Stepwise replacements in a minibinder against a DUF1877 protein

The target was a DUF1877 domain-containing protein from Actinomycetes.

Target sequence: MSAMHDYYRAPDRATATWRPDELRASAKPLPDAPLFDVVETKWIDPTGSLGELVAVIKGVPYSNDLVQTVTLYPPPEGALKTEDEWLALPEGSPYREGPEIEELSVSVRDALAEVDDARLPEVAQRWMNEDVSSFHDSDHVLDLVKEFVALARRAKESDQLLYCWWIPG

Starting binder sequence: NRLKKLLKKWEKYEKKLEKYIEEYGSDDEIEELLRAIKSMVSIIERFIKSGNKKNEDKFIRKIKKFAIRMEKDYGGDDDDNLFRN

The two are predicted to dock like this:
């Protein structure tokens, strides 16, 4: 089991949720041409691990509301309220098994886009220290932070938001 | 309280996998699964430490999706042989 979290930019919610054949955001319908401008991650969930990165960037203690999201898929109107209703869902239901698409608040995009490049090595080290279990190889943490920052800057320059497509594995 | 119950469940998964590794050894898939379980434990602990209830219901639903996938991929009869397939 390896949770996949694809972070990408899109001009609006309709585009962010449009996919041929339920493809993940990092899918490549043509060689070397992913469906979206995307950063692929494993186990970097929006409110937990990305929330810790935002806390480090802002110099504040972690809080589980530093990354606010809106669930776009599956539609929240169909979300069940009880555990019994949840357990009765058919196999393969996205409400039970994913995938999901979440829209990240503009404040998350701006926090990432506005961090000074000179701080990135320190930010990466502190993020790794605070979120140890999410990182297998410390050599990749700085590269990942750079990818998130670059994606957020491209989104901000284009007046776009960030989105996360994810599935448990 | 709900998060503490889920934390205990995922810590149990961790202990079972560690015992499996001790008895049968490990490979790349098993090591990746152990990292996944440890990540879930860490995330749950972080939410508990945060002390506020914002996003708690959404987070609990996400944890349950991961548990369903865990049991689908590695489940056996009850919890005794979770990692034997």
């Amino acid at each position: 089991m390896s949770a996949m979290h694809d972070y990408y930019r899109a001009p609006d919610r309709a585009t962010a949720t449009w996919r041929p054949d339920e493809l993940r955001a990092s899918a490549k319908p043509l060689p070397d041409a992913p469906l979206f401008d995307v950063v692929e991650t494993k186990w970097i969930d929006p409110t937990g691990s990305l929330g810790e990165l935002v806390a480090v960037i802002k110099g504040v203690p972690y809080s589980n509301d530093l990354v606010q999201t809106v669930t776009l898929y599956p539609p929240p109107e169909g979300a069940l309220k009880t555990e019994d209703e949840w357990l009765a869902l058919p196999e393969g239901s996205p409400y039970r098994e994913g995938p999901e698409i979440e829209e990240l608040s503009v404040s998350v995009r701006d926090a990432l886009a506005e961090v000074d490049d000179a701080r990135l090595p320190e930010v990466a080290q502190r993020w790794m220290n605070e979120d140890v279990s999410s990182f297998h190889d410390s050599d990749h943490v700085l590269d990942l932070v750079k990818e998130f920052v670059a994606l957020a800057r491209r989104a901000k320059e284009s007046d776009q938001l960030l989105y996360c497509w994810w599935i448990p594995g | 309280n709900r998060l503490k119950k889920l934390l205990k469940k995922w810590e149990k998964y961790e202990k079972k996998l560690e015992k499996y590794i001790e008895e049968y050894g490990s490979d790349d898939e098993i090591e990746e699964l152990l990292r996944a379980i440890k990540s879930m434990v860490s995330i749950i602990e972080r939410f508990i430490k945060s002390g506020n209830k914002k996003n708690e219901d959404k987070f609990i639903r996400k944890i349950k999706k991961f548990a369903i996938r865990m049991e689908k991929d590695y489940g056996g009869d009850d919890d005794d042989n979770l990692f034997r397939n």

All structures and binding outcomes described here were computed predictions, not assay results.

1. Per the model, R35Q with R69K probably left target recognition intact. In binder helix 2, Gln35 lost the arginine's hydrogen bond to target His136. In helix 3, Lys69 stayed against target Met1 and Pro168 but no longer bonded to the Gly169 backbone. Neither bond seemed essential, and the starting design remained the parent sequence.

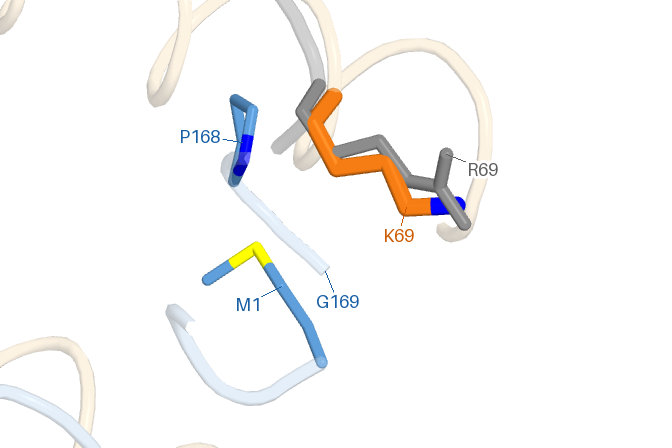
R69K near target Met1, Pro168 and Gly169, with the old side chain gray, the new one orange and target residues blue. Dashes in these pictures mark polar contacts in a single prediction; the description keeps to bonds found in a majority of the models.

2. Introduced together, L33F, K38L, F47M and R61K were a predicted setback for binding. In helix 2, Phe33 gained contact with target Met1, while Met47 kept the phenylalanine's contact with target Asn64 but not Thr47. Positions 38 and 61 were peripheral before and after. Losing the ring may have mattered, and the parent sequence was kept.

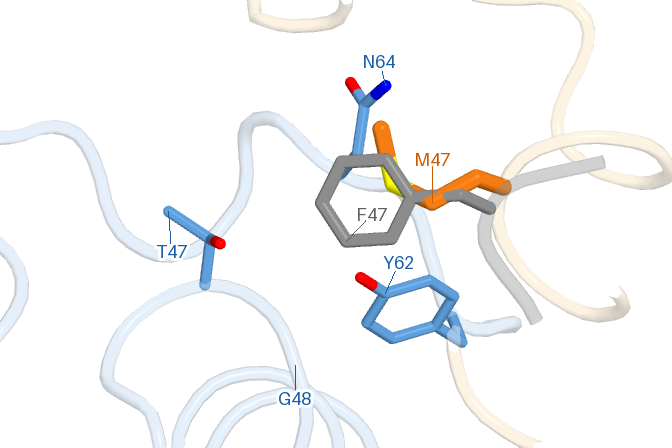
F47M beside target Thr47, Tyr62 and Asn64.

3. R35Q with S50K appeared to impair modelled binding and was dropped. Ser50 had hydrogen-bonded to the backbone of target Asn64. Lys50 instead paired with target Glu52, which lost its salt bridge to binder Arg46. Since R35Q was tolerated in step 1, competition for this carboxylate was a plausible cause.

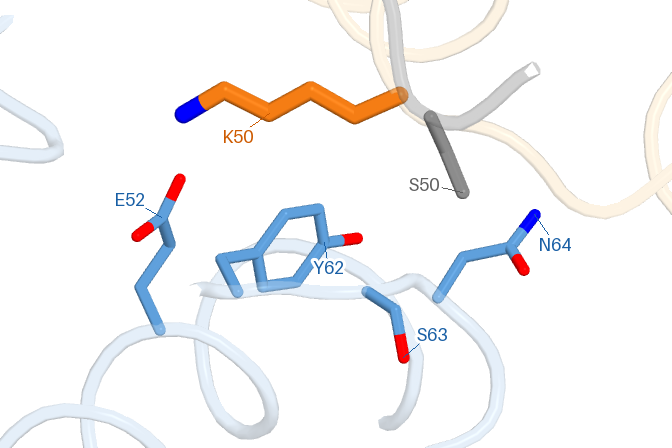
S50K beside target Glu52, Tyr62 and Asn64.

4. Within the binder, S42K and R69K increased predicted affinity, and both entered the parent sequence. Lys42 gave up a hydrogen bond to target Ser133, and Lys69 behaved as in step 1. Nearby in helix 2, Ile43 met target Trp43 and Arg46 gained a salt bridge to target Asp45, so the benefit may have been indirect.

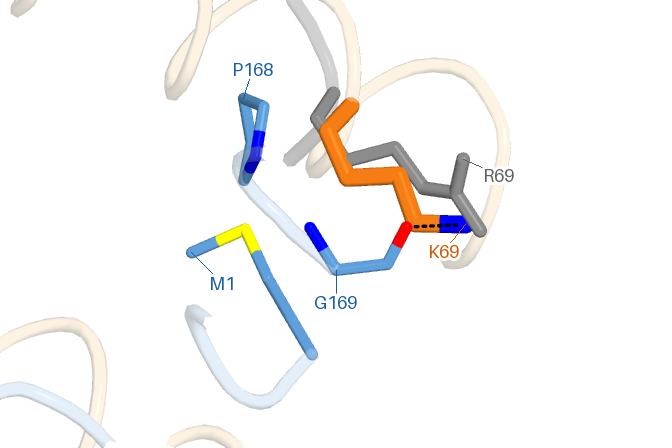
R69K beside target Met1, Pro168 and Gly169.

5. For N52Y, R61H, K62A and D73T, binding was predicted to be greatly weakened, and the set was discarded. No reliable complex emerged. In the parent sequence, loop residue Asn52 hydrogen-bonded to target Asn64 and Asp65, Arg61 bonded to the target Leu80 backbone, and Lys62 paired with target Glu102. Any of these could have mattered, whereas Asp73 had no consistent partner.

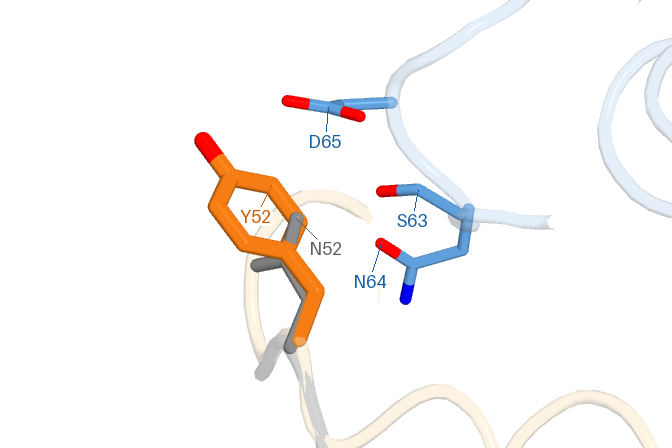
N52Y beside target Ser63, Asn64 and Asp65.

6. R46M with F66D gave a far poorer predicted binder, of uncertain placement, and was not retained. Methionine could not reproduce the salt bridges from Arg46 to target Asp45 and Asp131. Aspartate put a charge where Phe66 had rested against nonpolar target Ala3, Trp43, Trp166 and Pro168. Either mismatch might have sufficed.

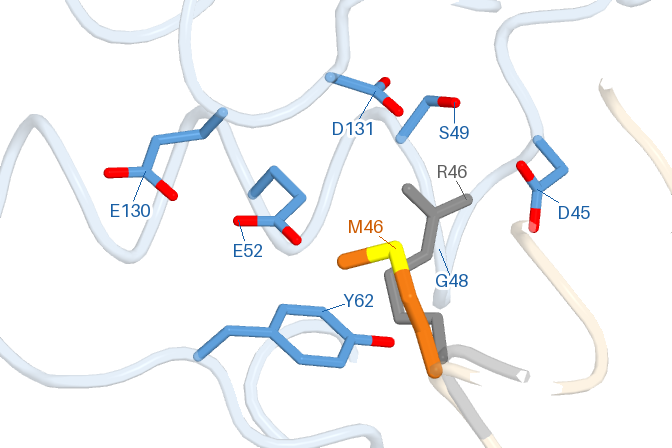
R46M laid onto the earlier pose, near target Asp45, Glu52 and Asp131.

7. Per the model, S50L, K64P, K69R and R84E probably impaired recognition severely, leaving no dependable pose. Leu50 lacked a hydroxyl for target Asn64. Proline removed the side chain lying against target Trp86 and may have distorted helix 3. Arg69 restored the starting residue, and position 84 had been marginal. The parent sequence stood.

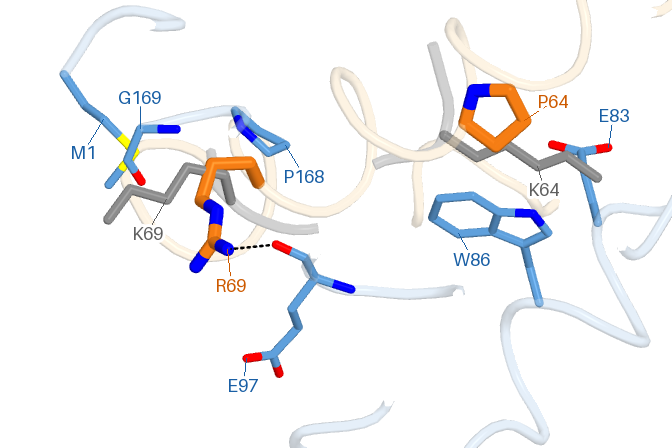
K69R and K64P with target Met1, Glu83, Trp86 and Pro168.

8. Introduced together, S39E, F47Q, K62L and K65V were a large predicted setback and were discarded. The binder could not be placed reliably. The replacements removed the lysines paired with target Glu102 and Glu100, added an acid beside target Trp43 and took the ring away from target Asn64. Poorer charge complementarity probably contributed.

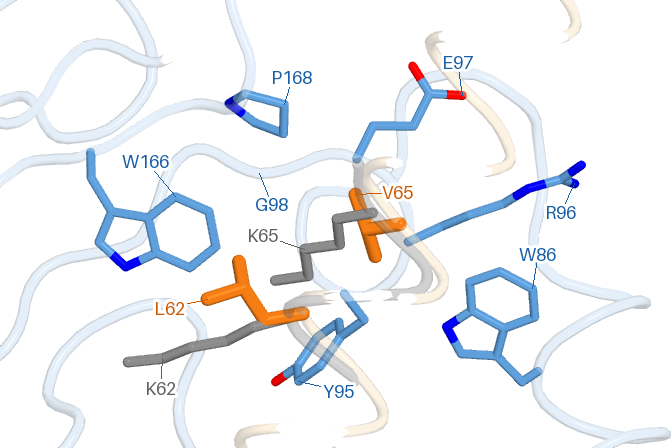
K65V and K62L laid onto the earlier pose, near target Tyr95, Arg96 and Trp166.

9. S39F with I68H appeared to improve modelled binding, and both were carried forward. Phe39 kept the serine's contact with target Trp43 and extended to Phe135. His68 hydrogen-bonded to target Arg96 and Glu97, which isoleucine had only rested against. An aromatic ring among aromatics and a polar ring among charges both seemed suitable, though neither was tested alone.

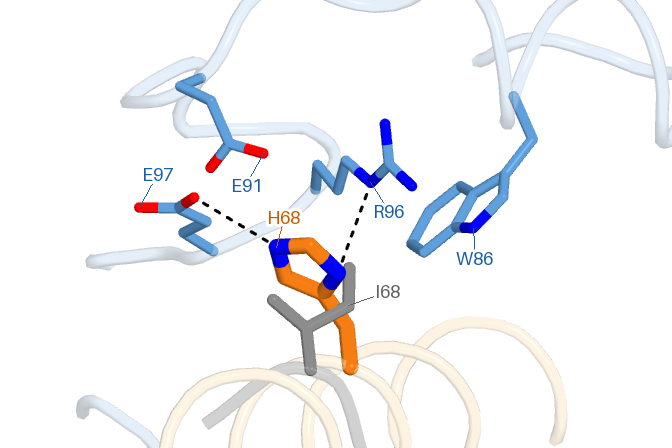
I68H beside target Trp86, Arg96 and Glu97.

10. Within the binder, R61V and H68K sharply decreased predicted affinity and were dropped. Val61 lost contact with target Ala79. Lys68 gave up the histidine's hydrogen bonds and brought a positive charge close to target Arg96, suggesting repulsion. Binder Lys72 also lost its salt bridge to target Glu97.

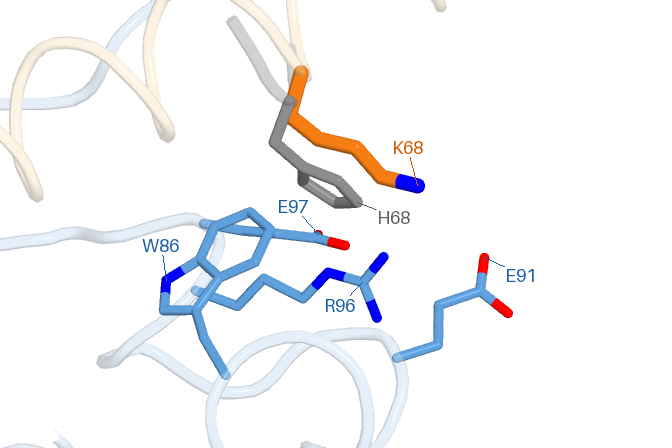
H68K beside target Trp86, Arg96 and Glu97.

11. For K42A, R46L, F47E and R61E, computed binding was much weaker than for the parent sequence, which was kept. The pose was uncertain. Lys42 had by then paired with target Asp131, and Arg46 with target Glu52 and Asp131. Removing these cations while adding acids probably suited this acidic surface poorly.

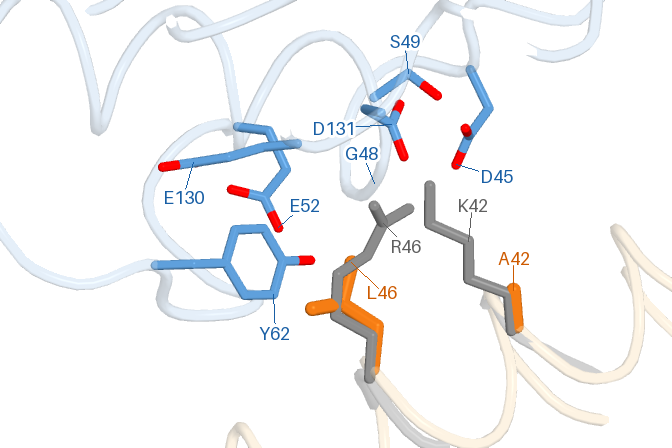
R46L and K42A laid onto the earlier pose, near target Glu52, Glu130 and Asp131.

12. F39L, R46F, K58E and K65E gave a far poorer predicted binder and were not retained. The binder shifted, setting Leu39 against target Glu22 and Leu23, Phe46 against target Trp18 and Glu58 against target Pro34. Losing Arg46 and reversing the charges that faced target Glu102 and Glu100 plausibly disfavored the original pose.

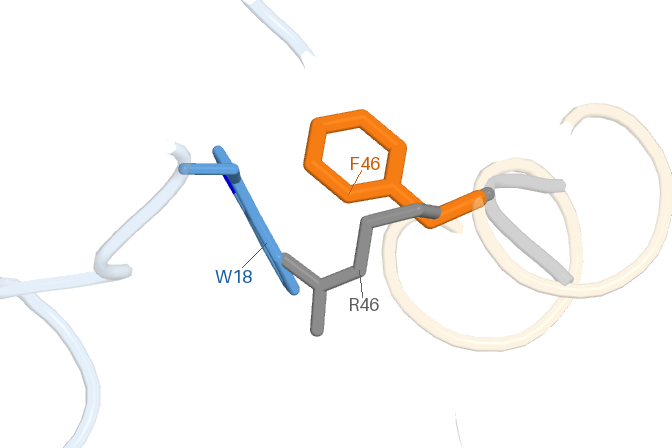
R46F near target Trp18, with the old binder laid onto the new pose.

13. Per the model, K65R with H68Q probably impaired recognition severely, and the parent sequence stood. Arg65 kept the salt bridge to target Glu100, but its hydrogen bond moved along the target backbone from Pro94 to Tyr95 and its packing was lost. Gln68 touched target Arg96 without the histidine's hydrogen bonds. This loop seemed sensitive to side-chain shape as well as charge.

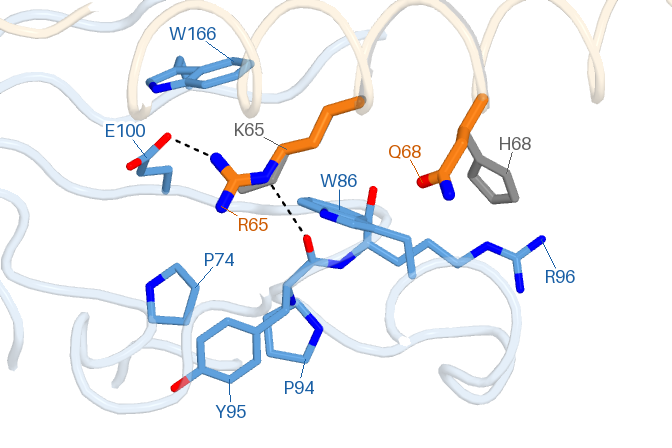
K65R and H68Q with target Pro94, Tyr95, Arg96 and Glu100.

14. Introduced together, K9R, E32D, D57R and K64Y were a predicted improvement, and all entered the parent sequence. Tyr64 lay against target Glu83 and Trp86, offering an aromatic surface in place of the salt bridge to Glu83. Arg57 reached target Lys81 despite their like charges, while Arg9 and Asp32 only grazed the target. Added packing may have helped, but no replacement was isolated.

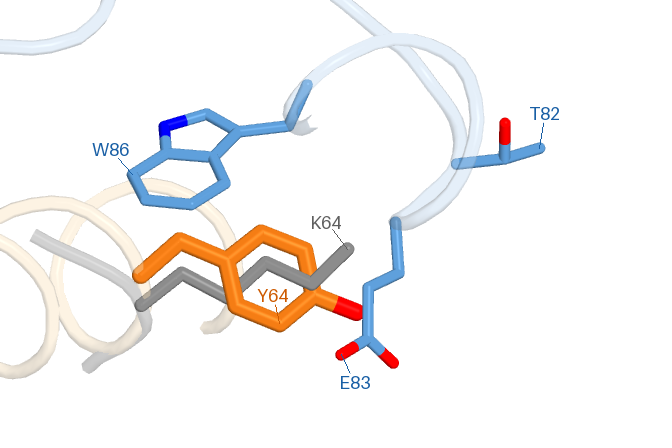
K64Y beside target Thr82, Glu83 and Trp86.

15. A36D with F47I appeared to impair modelled binding and was dropped. Asp36 added a hydrogen bond to target Trp43 and contact with Met1, but partly burying a carboxylate may have cost more than it gained. Ile47 largely withdrew from target Asn64, and binder Lys42 lost its pairing with target Asp131.

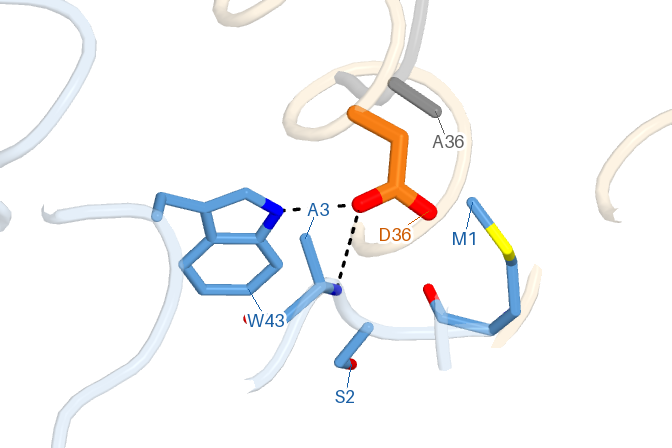
A36D beside target Met1, Ala3 and Trp43.

16. Within the binder, F47W and N52P greatly decreased predicted affinity and were discarded. Both residues still touched target Asn64, but proline, lacking a backbone NH and a polar side chain, made none of the hydrogen bonds of Asn52. Binder Ser50 also released target Asn64. Loss of this polar network was a likely cause.

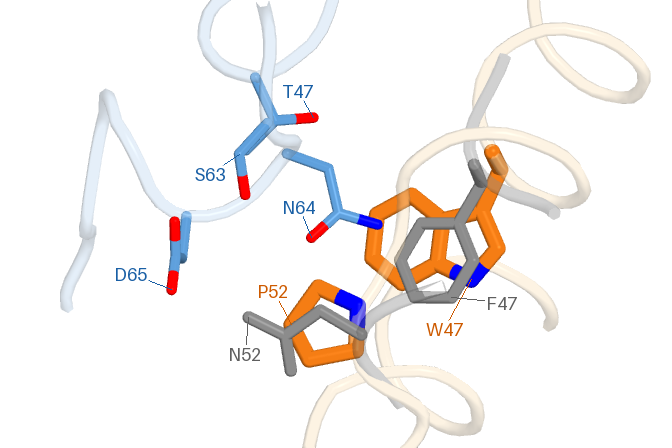
N52P and F47W with target Thr47, Asn64 and Asp65.

17. For F39Y, F47N, F66E and H68V, binding was predicted to be greatly weakened, and the parent sequence was kept. Tyr39 gained hydrogen bonds to target Trp43, Asp45 and Ser49, and Asn47 to target Asn64. These apparently could not compensate for Glu66, which lost contact with target Ala3 and Trp166, and Val68, which lost the hydrogen bond to target Arg96.

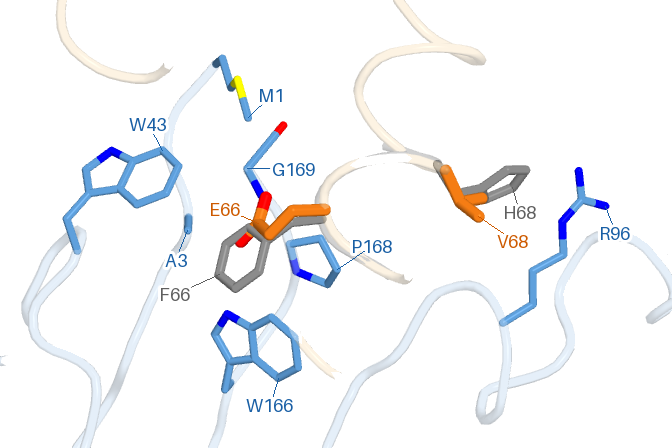
F66E and H68V with target Trp43, Arg96, Trp166 and Pro168.

18. F66W with K69F gave a poorer predicted binder and was not retained. Trp66 stayed against target Trp166 and Pro168 but exchanged Met1 and Ala3 for Trp43, while Phe69 kept the lysine's partners. The contacts did not clearly explain the decline.

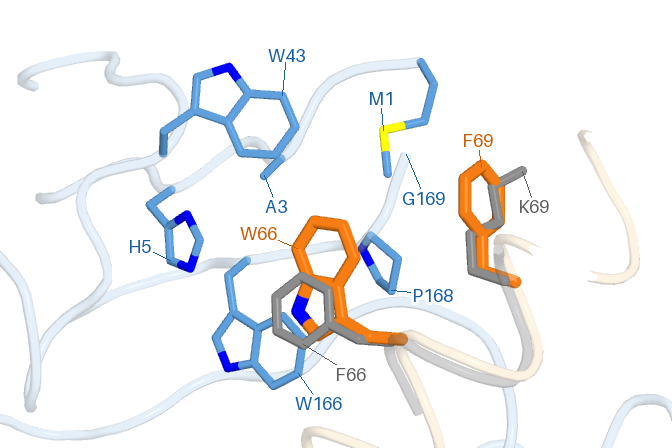
F66W and K69F with target Met1, Trp43, Trp166 and Pro168.

The best design came from step 14 and carried K9R, E32D, S39F, S42K, D57R, K64Y, I68H and R69K. It was predicted to bind far better than the starting design, with a confidently modelled interface.

Final binder sequence: NRLKKLLKRWEKYEKKLEKYIEEYGSDDEIEDLLRAIKFMVKIIERFIKSGNKKNERKFIRKIYKFAHKMEKDYGGDDDDNLFRN

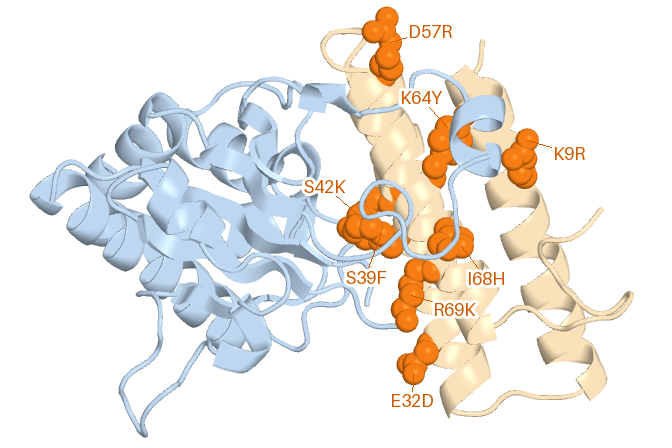
The final complex, with the target pale blue, the binder pale orange and side chains differing from the start as orange spheres.

Overall, the predictions favored a binder whose helices 2 and 3 presented cations to the target's acids: Lys42 to Asp131, Arg46 to Asp45, Glu52 and Asp131, Lys58 and Lys62 to Glu102, Lys65 to Glu100, and Lys72 to Glu91 and Glu97. They favored aromatic packing, with Phe39 on target Trp43, Phe47 on target Asn64, Tyr64 on target Trp86, and Phe66 on target Trp166 and Pro168. Hydrogen bonding suited the binder's Ser50 and Asn52 at target Asn64, and its His68 at target Arg96.

Because replacements were always combined, preferences at single positions remained inferences. The predictions disfavored variants that removed or reversed the cations at binder positions 46, 58, 62 and 65, put acids at 36 or 66, introduced proline at 52 or 64, or replaced Phe47 or His68. Even the conservative K65R and F66W occurred only in poorer predicted binders.